Design review of a nanobody against a Neorhizobium response regulator receiver domain

The surface covered by the nanobody spanned a short strand and the helices and loops on either side, mixing hydrophobic and charged side chains with exposed backbone. The target was a response regulator receiver domain-containing protein from Neorhizobium alkalisoli. Every structure and binding outcome here came from computation, not experiment.

Target sequence: MSREAWGTSMLHDKTILLVDDQALIVLELATTLEDAGADVVTFGNAPEALAWLQATTPSAAVLDYRVGADTSASIAKTLSERGVPVLFYSGMVDLAHLPDELLAHEWLNKPSSPEDLIARLQALTA

Starting nanobody: QVQLVESGGGLVQVGGSLRLSCVVSGSDSELLQMGWYRQAPGKRREMVADINRDGRPIYAGSVKGRFTISRDNAKKTSYLQMNNVKPEDTGVYYCRLLANMQYWGQGTQVTVSS

Here is the predicted structure of the unmutated complex.
């Protein structure tokens, strides 16, 4: 694949917050997003992501819903208040029991292709 | 039991149009997201379009401006209007539903002939 396709497209100049406690998934996603031109900031737990958000606002976030012993709901709420788009990228979650404000976000189930994630993030940040 | 039934696939000439439909049955949960994916021979399944419960669509860059996704909540149906089709649009098109969980249809073949 030519360097021009990646350098002129997708996620150039975007900062993506990635929160997921599964280290291999984080590595694969961060590499994929960086190859698409993004600056990626990763955390394996909600408290550290929330602390980072006190000083910084990303272009978008990719959030696992269940992060260790917590959920990413507080992160999503903070980002919504700032108008920052959220993509939930999560395993099995019974969505019928979640609050309406969480259901308003984009949800995508693991596993999904890197191309799907990039396309959705590009659409959300355009 | 949740079932997704695609229809409308078939043979279409380059530059032509085709409309795909996906009817959802058996779901007791709200239909949150409805979408279309496709898989061309030798390629991975890719997102084509998705539409949330508020009617806001997302499109893959390769189809934006040519395809339109819509949904009819009363009929529990999503539609993919494919206009100005190209050879690269050939593939099996799968309906996606996000409700209490994610569900997939069986797929319908779209073949673009030149």
């Amino acid at each position: 694949m030519s360097r021009e396709a990646w350098g002129t497209s997708m996620l150039h100049d975007k900062t993506i917050l990635l929160v997921d406690d599964q280290a291999l998934i984080v590595l694969e996603l961060a590499t994929t997003l960086e190859d698409a031109g993004a600056d990626v900031v990763t955390f394996g737990n909600a408290p550290e992501a929330l602390a980072w958000l006190q000083a910084t606002t990303p272009s978008a976030a990719v959030l696992d819903y269940r992060v260790g012993a917590d959920t990413s709901a507080s992160i999503a709420k903070t980002l919504s208040e700032r108008g920052v788009p959220v993509l939930f990228y999560s395993g099995m979650v019974d969505l019928a029991h979640l609050p309406d404000e969480l259901l308003a976000h984009e949800w995508l189930n693991k596993p999904s292709s890197p191309e799907d994630l990039i396309a959705r993030l590009q659409a959300l940040t355009a | 039991q949740v079932q997704l039934v695609e229809s409308g696939g078939g043979l279409v000439q380059v530059g032509g149009s085709l409309r795909l439909s996906c009817v959802v049955s058996g779901s007791d949960s709200e239909l949150l997201q409805m979408g279309w994916y496709r898989q061309a021979p030798g390629k991975r399944r890719e997102m084509v379009a998705d539409i949330n419960r508020d009617g806001r669509p997302i499109y893959a860059g390769s189809v934006k401006g040519r395809f339109t996704i819509s949904r009819d909540n009363a009929k529990k149906t999503s539609y993919l209007q494919m206009n100005n089709v190209k050879p690269e649009d050939t593939g099996v098109y799968y309906c996606r539903l996000l409700a209490n969980m994610q569900y997939w249809g069986q797929g319908t073949q779209v073949t673009v002939s030149s």

Residues are numbered sequentially along each chain, not by an antibody scheme. Each step was made on the running best, initially the starting nanobody, and only improvements were carried forward.

Step 1 made Asn100Gly in CDR3, where the asparagine shared a backbone-to-backbone hydrogen bond with target Leu95. Once the mutation was made, the predicted interaction was undermined, and the starting design stayed. Glycine kept the hydrogen bond, so the contacts did not explain the loss, although a more flexible loop may have contributed.

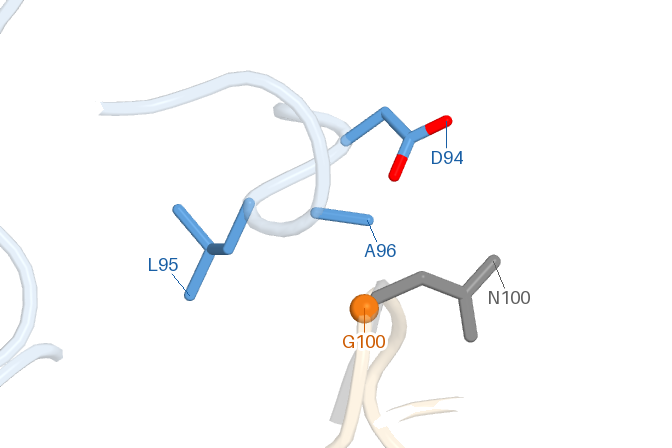
Asn100Gly, with the old side chain in gray, the new residue in orange, and target Asp94, Leu95 and Ala96 in blue. Throughout, dashed lines are the polar contacts of just the one model drawn; the text follows the consensus of the predictions, so the two can differ.

Step 2 made Gln33Leu in CDR1. The glutamine lay against target Trp107 and hydrogen bonded to its backbone. Applied to this binder, the mutation was predicted to be highly detrimental to binding. The variant could not be placed reliably on the target. Leucine has no amide, and probably left a polar group of the target strand without a partner.

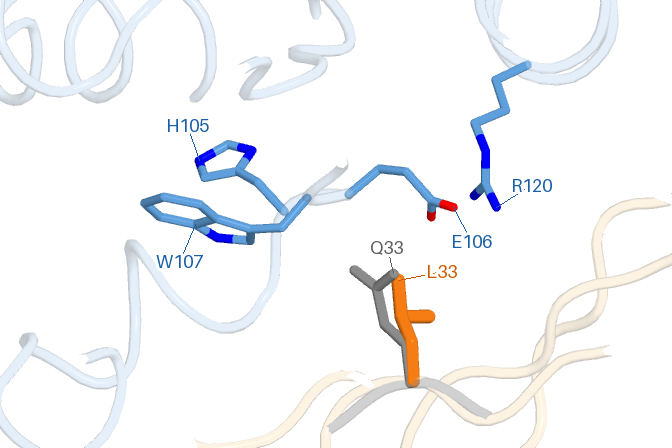
Gln33Leu laid onto the earlier design's pose, near target Glu106 and Trp107.

Step 3 combined Asp54Leu in CDR2 with Asn100Gly. The aspartate had no steady target contact, while the asparagine had its backbone bond to target Leu95. Per the model, the pair probably boosted affinity, and it became the running best. Binder Leu54 rested on target Ala104, whose backbone gained a hydrogen bond from binder Asn52. Gly100 now only grazed the target, and binder Arg96 lost its bond to target Trp107. Since Asn100Gly alone had hurt, the gain pointed to Leu54, plausibly through covering the alanine's methyl group.

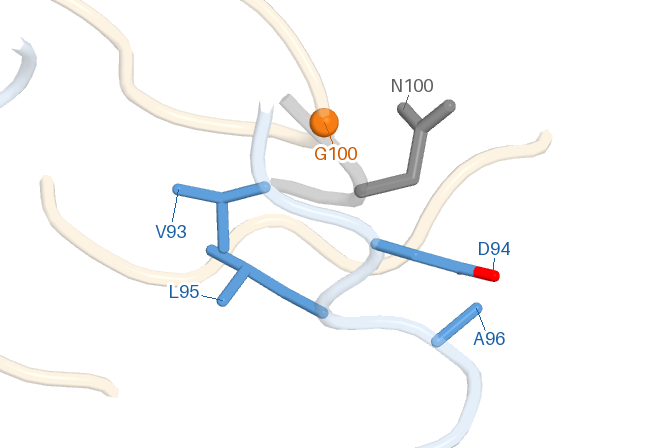
Asn100Gly beside target Val93, Asp94, Leu95 and Ala96.

Step 4 paired Gln33Leu with Leu98Trp in CDR3. Both original residues touched target Trp107, and the glutamine also bonded to its backbone and met target Glu106. Judged against the running best, the pair conferred greatly diminished predicted binding. No dependable binding geometry emerged. Gln33Leu had done as much alone, so the tryptophan's own effect remained unknown.

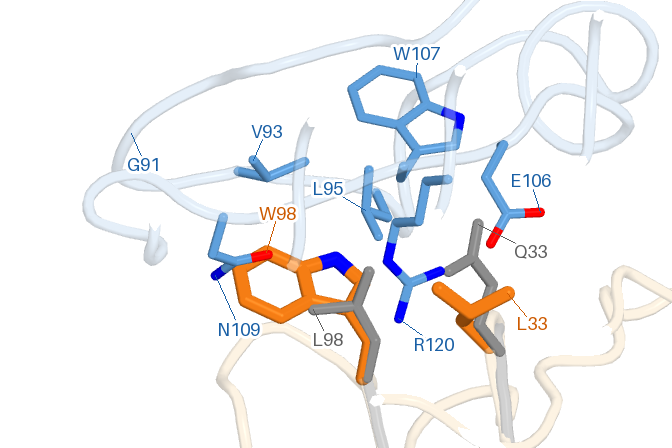
Leu98Trp and Gln33Leu laid onto the earlier design's pose, near target Leu95, Glu106, Trp107 and Asn109.

Step 5 made Ala99Gln at a CDR3 position with no consistent target contact. In this variant, modelled recognition of the target was better, and the mutation was kept. The glutamine only brushed target Leu95. Binder Asp50 and Leu98 gained packing against target Glu106 and Asn109, respectively, while CDR1 gave up some of its own. The benefit may have come from a small resettling of the interface.

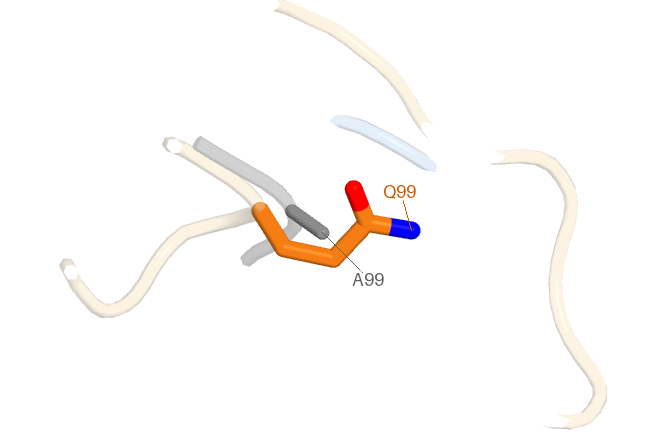
Ala99Gln, with no target residue close enough to be drawn.

Step 6 combined Arg53Phe in CDR2 with Gly100Leu. The arginine formed a salt bridge with target Asp100 and leaned on target Leu103, while the glycine skimmed target Met92, Val93 and Leu95. With both made, the predicted interaction was roughly preserved, and the running best stood. Phenylalanine lay against the arginine's former partners, and leucine found no steady contact. The salt bridge seemed dispensable, though new packing elsewhere may have offset its loss.

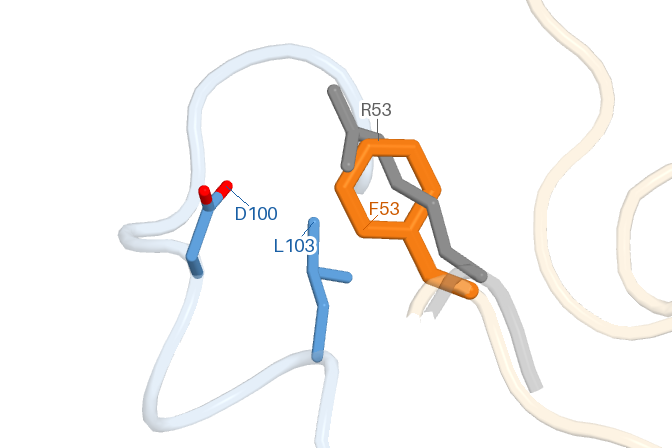
Arg53Phe beside target Asp100 and Leu103.

Step 7 made Asp50Ser and Asn52Leu in CDR2. The aspartate formed a salt bridge with target Arg120 while lying near the like charge of target Glu106, and the asparagine bonded to the backbone of target Ala104. Applied together, the mutations were predicted to be severely detrimental to binding. The model found no convincing complex. Each removed a polar interaction, and either loss could have been responsible.

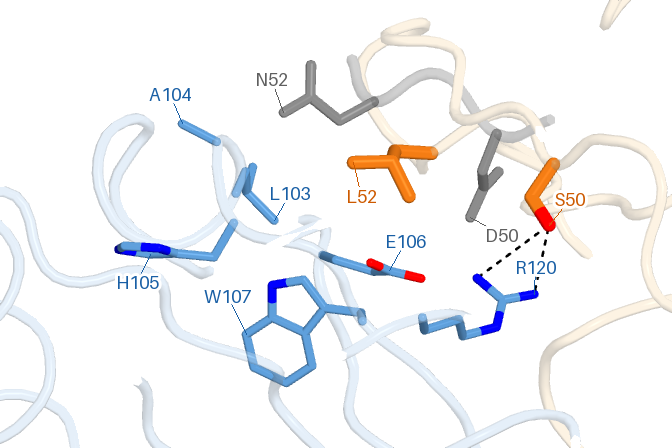
Asn52Leu and Asp50Ser with target Ala104, Glu106, Arg120 and their neighbours.

Step 8 combined Asn52His with Tyr59Ala. The asparagine held the backbone of target Ala104, and the tyrosine scarcely reached target Ala123. Per the model, the pair probably lowered affinity sharply. Histidine sat against target Ala104 but bonded instead to the backbone of target Leu103 and His105, while the new alanine stayed peripheral. Binder Arg96 lost a hydrogen bond to target Asn109. The bulkier ring may have shifted the fit, or the tyrosine may have supported the nanobody's own structure.

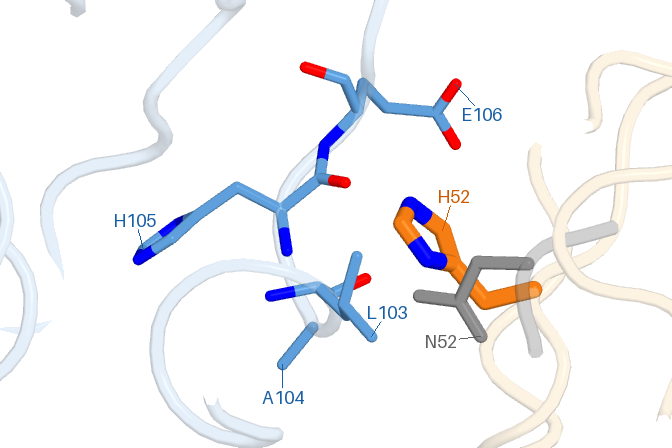
Asn52His beside target Leu103, Ala104, His105 and Glu106.

Step 9 made Leu32Trp in CDR1, where the leucine touched target Leu95. Judged against the running best, it conferred essentially no change in computed binding and was not kept. The indole spread across the target's Leu95, Leu98, Leu103 and Trp107, but the binder's own Leu98 lost contact with target Leu95. This hydrophobic patch apparently had room for a large ring, at the price of existing packing.

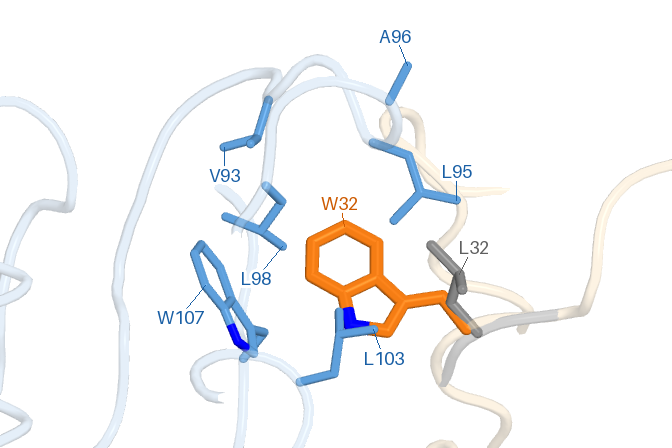
Leu32Trp among target Leu95, Leu98, Leu103 and Trp107.

Step 10 paired Asp50Ser with Met101Leu in CDR3. The aspartate bridged to target Arg120, and the methionine made only faint contact with target Met92. In this variant, predicted recognition was far poorer. No trustworthy placement was obtained. Losing the charge partner of target Arg120 was the likelier cause, given step 7, although Asp50Ser was not tested alone.

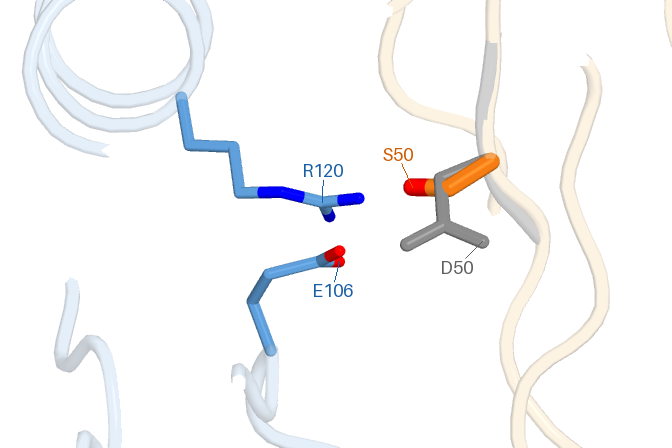
Asp50Ser laid onto the earlier design's pose, near target Glu106 and Arg120.

Step 11 combined Asp50Gln with Gly100Ile. The aspartate sat against target Glu106 and Arg120, and the glycine lightly met target Met92, Val93 and Leu95. Once these mutations were made, the modelled interaction was badly undermined. The nanobody took a different pose, with the glutamine bonded to the backbone of target Thr42 and the isoleucine grazing target Ala23 and Leu24. A neutral amide apparently could not replace the salt bridge, though isoleucine may have shared the blame.

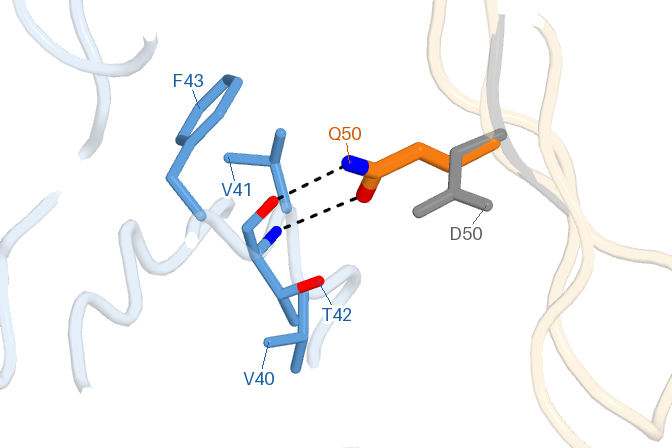
Asp50Gln, with the old binder laid onto the new pose, near target Val40, Val41, Thr42 and Phe43.

Step 12 made Ile58Tyr in CDR2 and Gln102His in CDR3. The isoleucine nestled against target Glu106, Arg120 and Ala123, and the glutamine against target Asn109. In this binder, the pair was predicted to be strongly detrimental to binding. The complex was too uncertain to assign contacts. Tyrosine may have crowded the region around target Arg120, but its effect could not be separated from the histidine's.

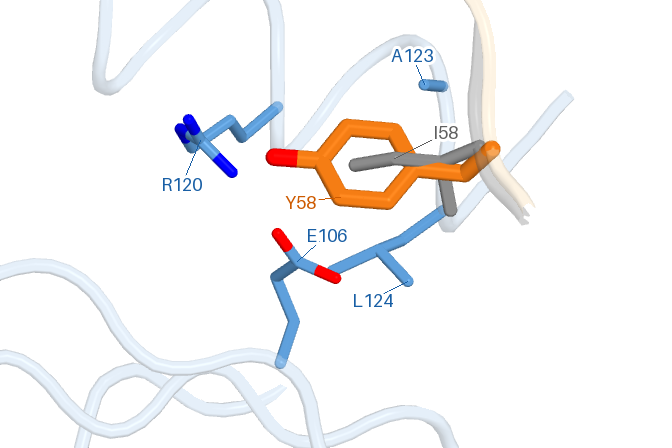
Ile58Tyr laid onto the earlier design's pose, near target Glu106, Arg120, Ala123 and Leu124.

Step 13 combined Leu32Ile with Met101Tyr. The leucine rested on target Leu95, and the methionine hardly met target Met92. Per the model, the pair probably raised affinity, and both mutations were carried forward. Isoleucine reached target Leu95, Ala96 and Leu103, and tyrosine settled onto target Met92. Binder Gln99 gained a backbone-to-backbone hydrogen bond with target Leu95, and binder Asn52 added packing against target Ala104. A closer hydrophobic fit was the likely reason, with neither mutation creditable alone.

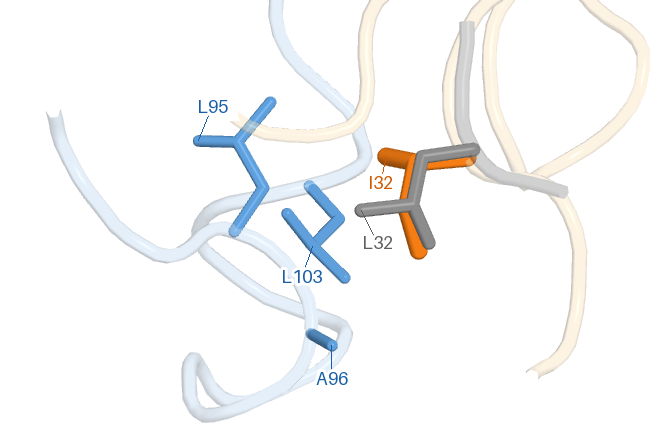
Leu32Ile beside target Leu95, Ala96 and Leu103.

Step 14 made Gln99Ala and Gly100Asp. The glutamine carried the backbone bond to target Leu95, and the glycine brushed target Met92, Val93 and Leu95. Against the running best, the pair conferred diminished predicted binding. Alanine lost the bond, aspartate found no steady partner, and hydrogen bonds to target Glu106 and Asn109 disappeared elsewhere. This agreed with step 5, though an acid near hydrophobic target residues may have added a cost.

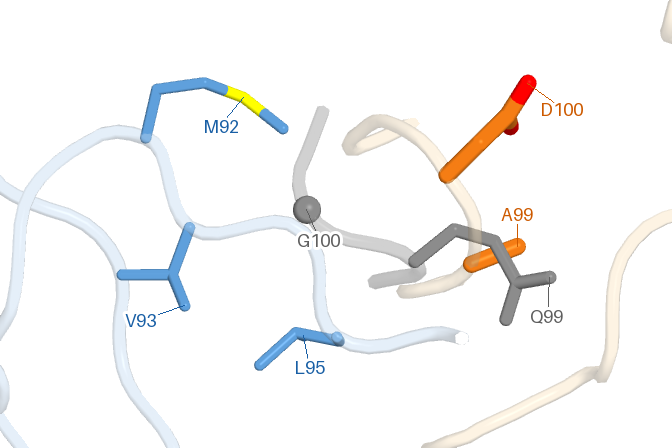
Gln99Ala and Gly100Asp near target Met92, Val93 and Leu95.

Step 15 paired Gly100Leu with Tyr101Val. The glycine made only glancing contacts, while the tyrosine lay on target Met92. In this variant, computed recognition was intact, and the running best was unchanged. Valine barely reached target Met92, but leucine now covered it along with target Asp94, and binder Gln99 lost its backbone bond. One loop position seemed to compensate for its neighbour.

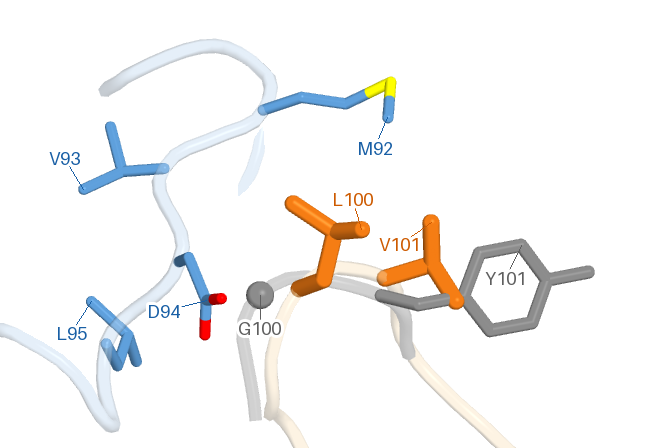
Gly100Leu and Tyr101Val near target Met92, Val93, Asp94 and Leu95.

Step 16 combined Tyr59Asp with Leu98Arg. The tyrosine skimmed target Ala123, whereas the leucine fitted against target Leu95, Trp107 and Asn109. Once both were made, the predicted interaction was greatly weakened. Arginine hydrogen bonded to target Asn109 and the backbone of target Gly91 but lost target Trp107, and aspartate remained marginal. The new bonds probably did not repay placing a charge in a hydrophobic site, although removing binder Tyr59 could also have mattered, as in step 8.

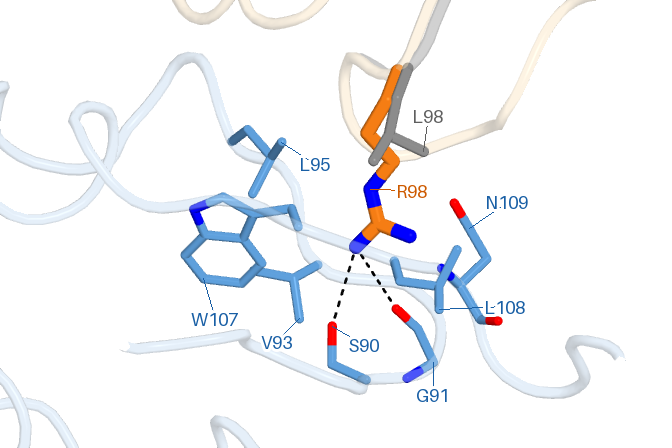
Leu98Arg among target Gly91, Leu95, Trp107 and Asn109.

Step 17 made Asn52Lys, replacing a residue that both touched target Ala104 and bonded to its backbone. Applied to this binder, the mutation was predicted to be very detrimental to binding. Lysine gained a salt bridge with target Glu106 but lost the backbone bond. Binder Arg53 also left target Leu103, and binder Arg96 lost its bond to target Asn109. As with histidine, a larger side chain seemed to disturb a site suited to a short amide.

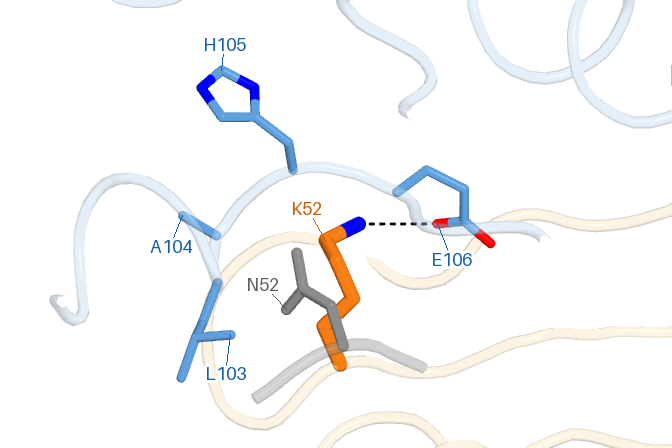
Asn52Lys beside target Leu103, Ala104, His105 and Glu106.

The best design overall came from step 13 and carried Leu32Ile, Asp54Leu, Ala99Gln, Asn100Gly and Met101Tyr. Its predicted binding was far better than that of the starting nanobody, and its interface was modelled with confidence.

Final nanobody: QVQLVESGGGLVQVGGSLRLSCVVSGSDSELIQMGWYRQAPGKRREMVADINRLGRPIYAGSVKGRFTISRDNAKKTSYLQMNNVKPEDTGVYYCRLLQGYQYWGQGTQVTVSS

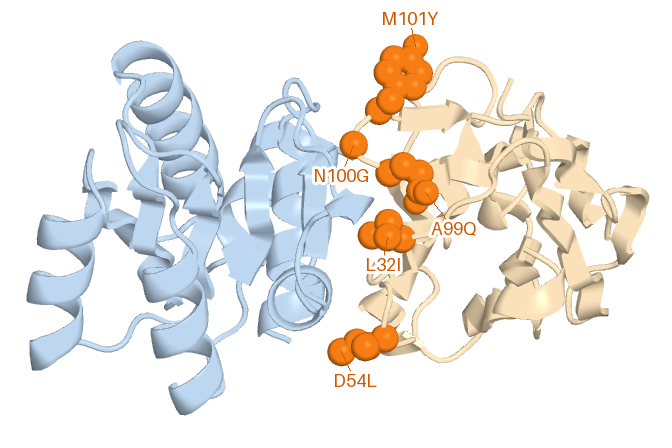
The whole final complex, with the target in pale blue, the binder in pale orange and the side chains that differ from the start as orange spheres.

The predictions favored keeping a polar core on the binder: Gln33 for the backbone of target Trp107, Asn52 for the backbone of target Ala104, and Asp50 for target Arg120, though the aspartate was only changed in paired mutations. Beside it, binder Ile58 and the untested framework residues Tyr37, Arg44 and Met47 covered the target helix from Glu115 to Ala123.

Around that core, they favored hydrophobic side chains on the binder: aliphatic residues at 32 and 98 for the patch around target Leu95, leucine at 54 over target Ala104, and tyrosine at 101 or leucine at 100 against target Met92. Glutamine was preferred to alanine at binder position 99, while position 53 appeared tolerant. The changes to avoid were leucine at 33, larger residues at 52 and, on evidence from pairs only, loss of the acid at 50, tyrosine at 58, loss of tyrosine at 59 and arginine at 98. Added contacts did not ensure better predicted binding, and the gains came with the polar core left in place.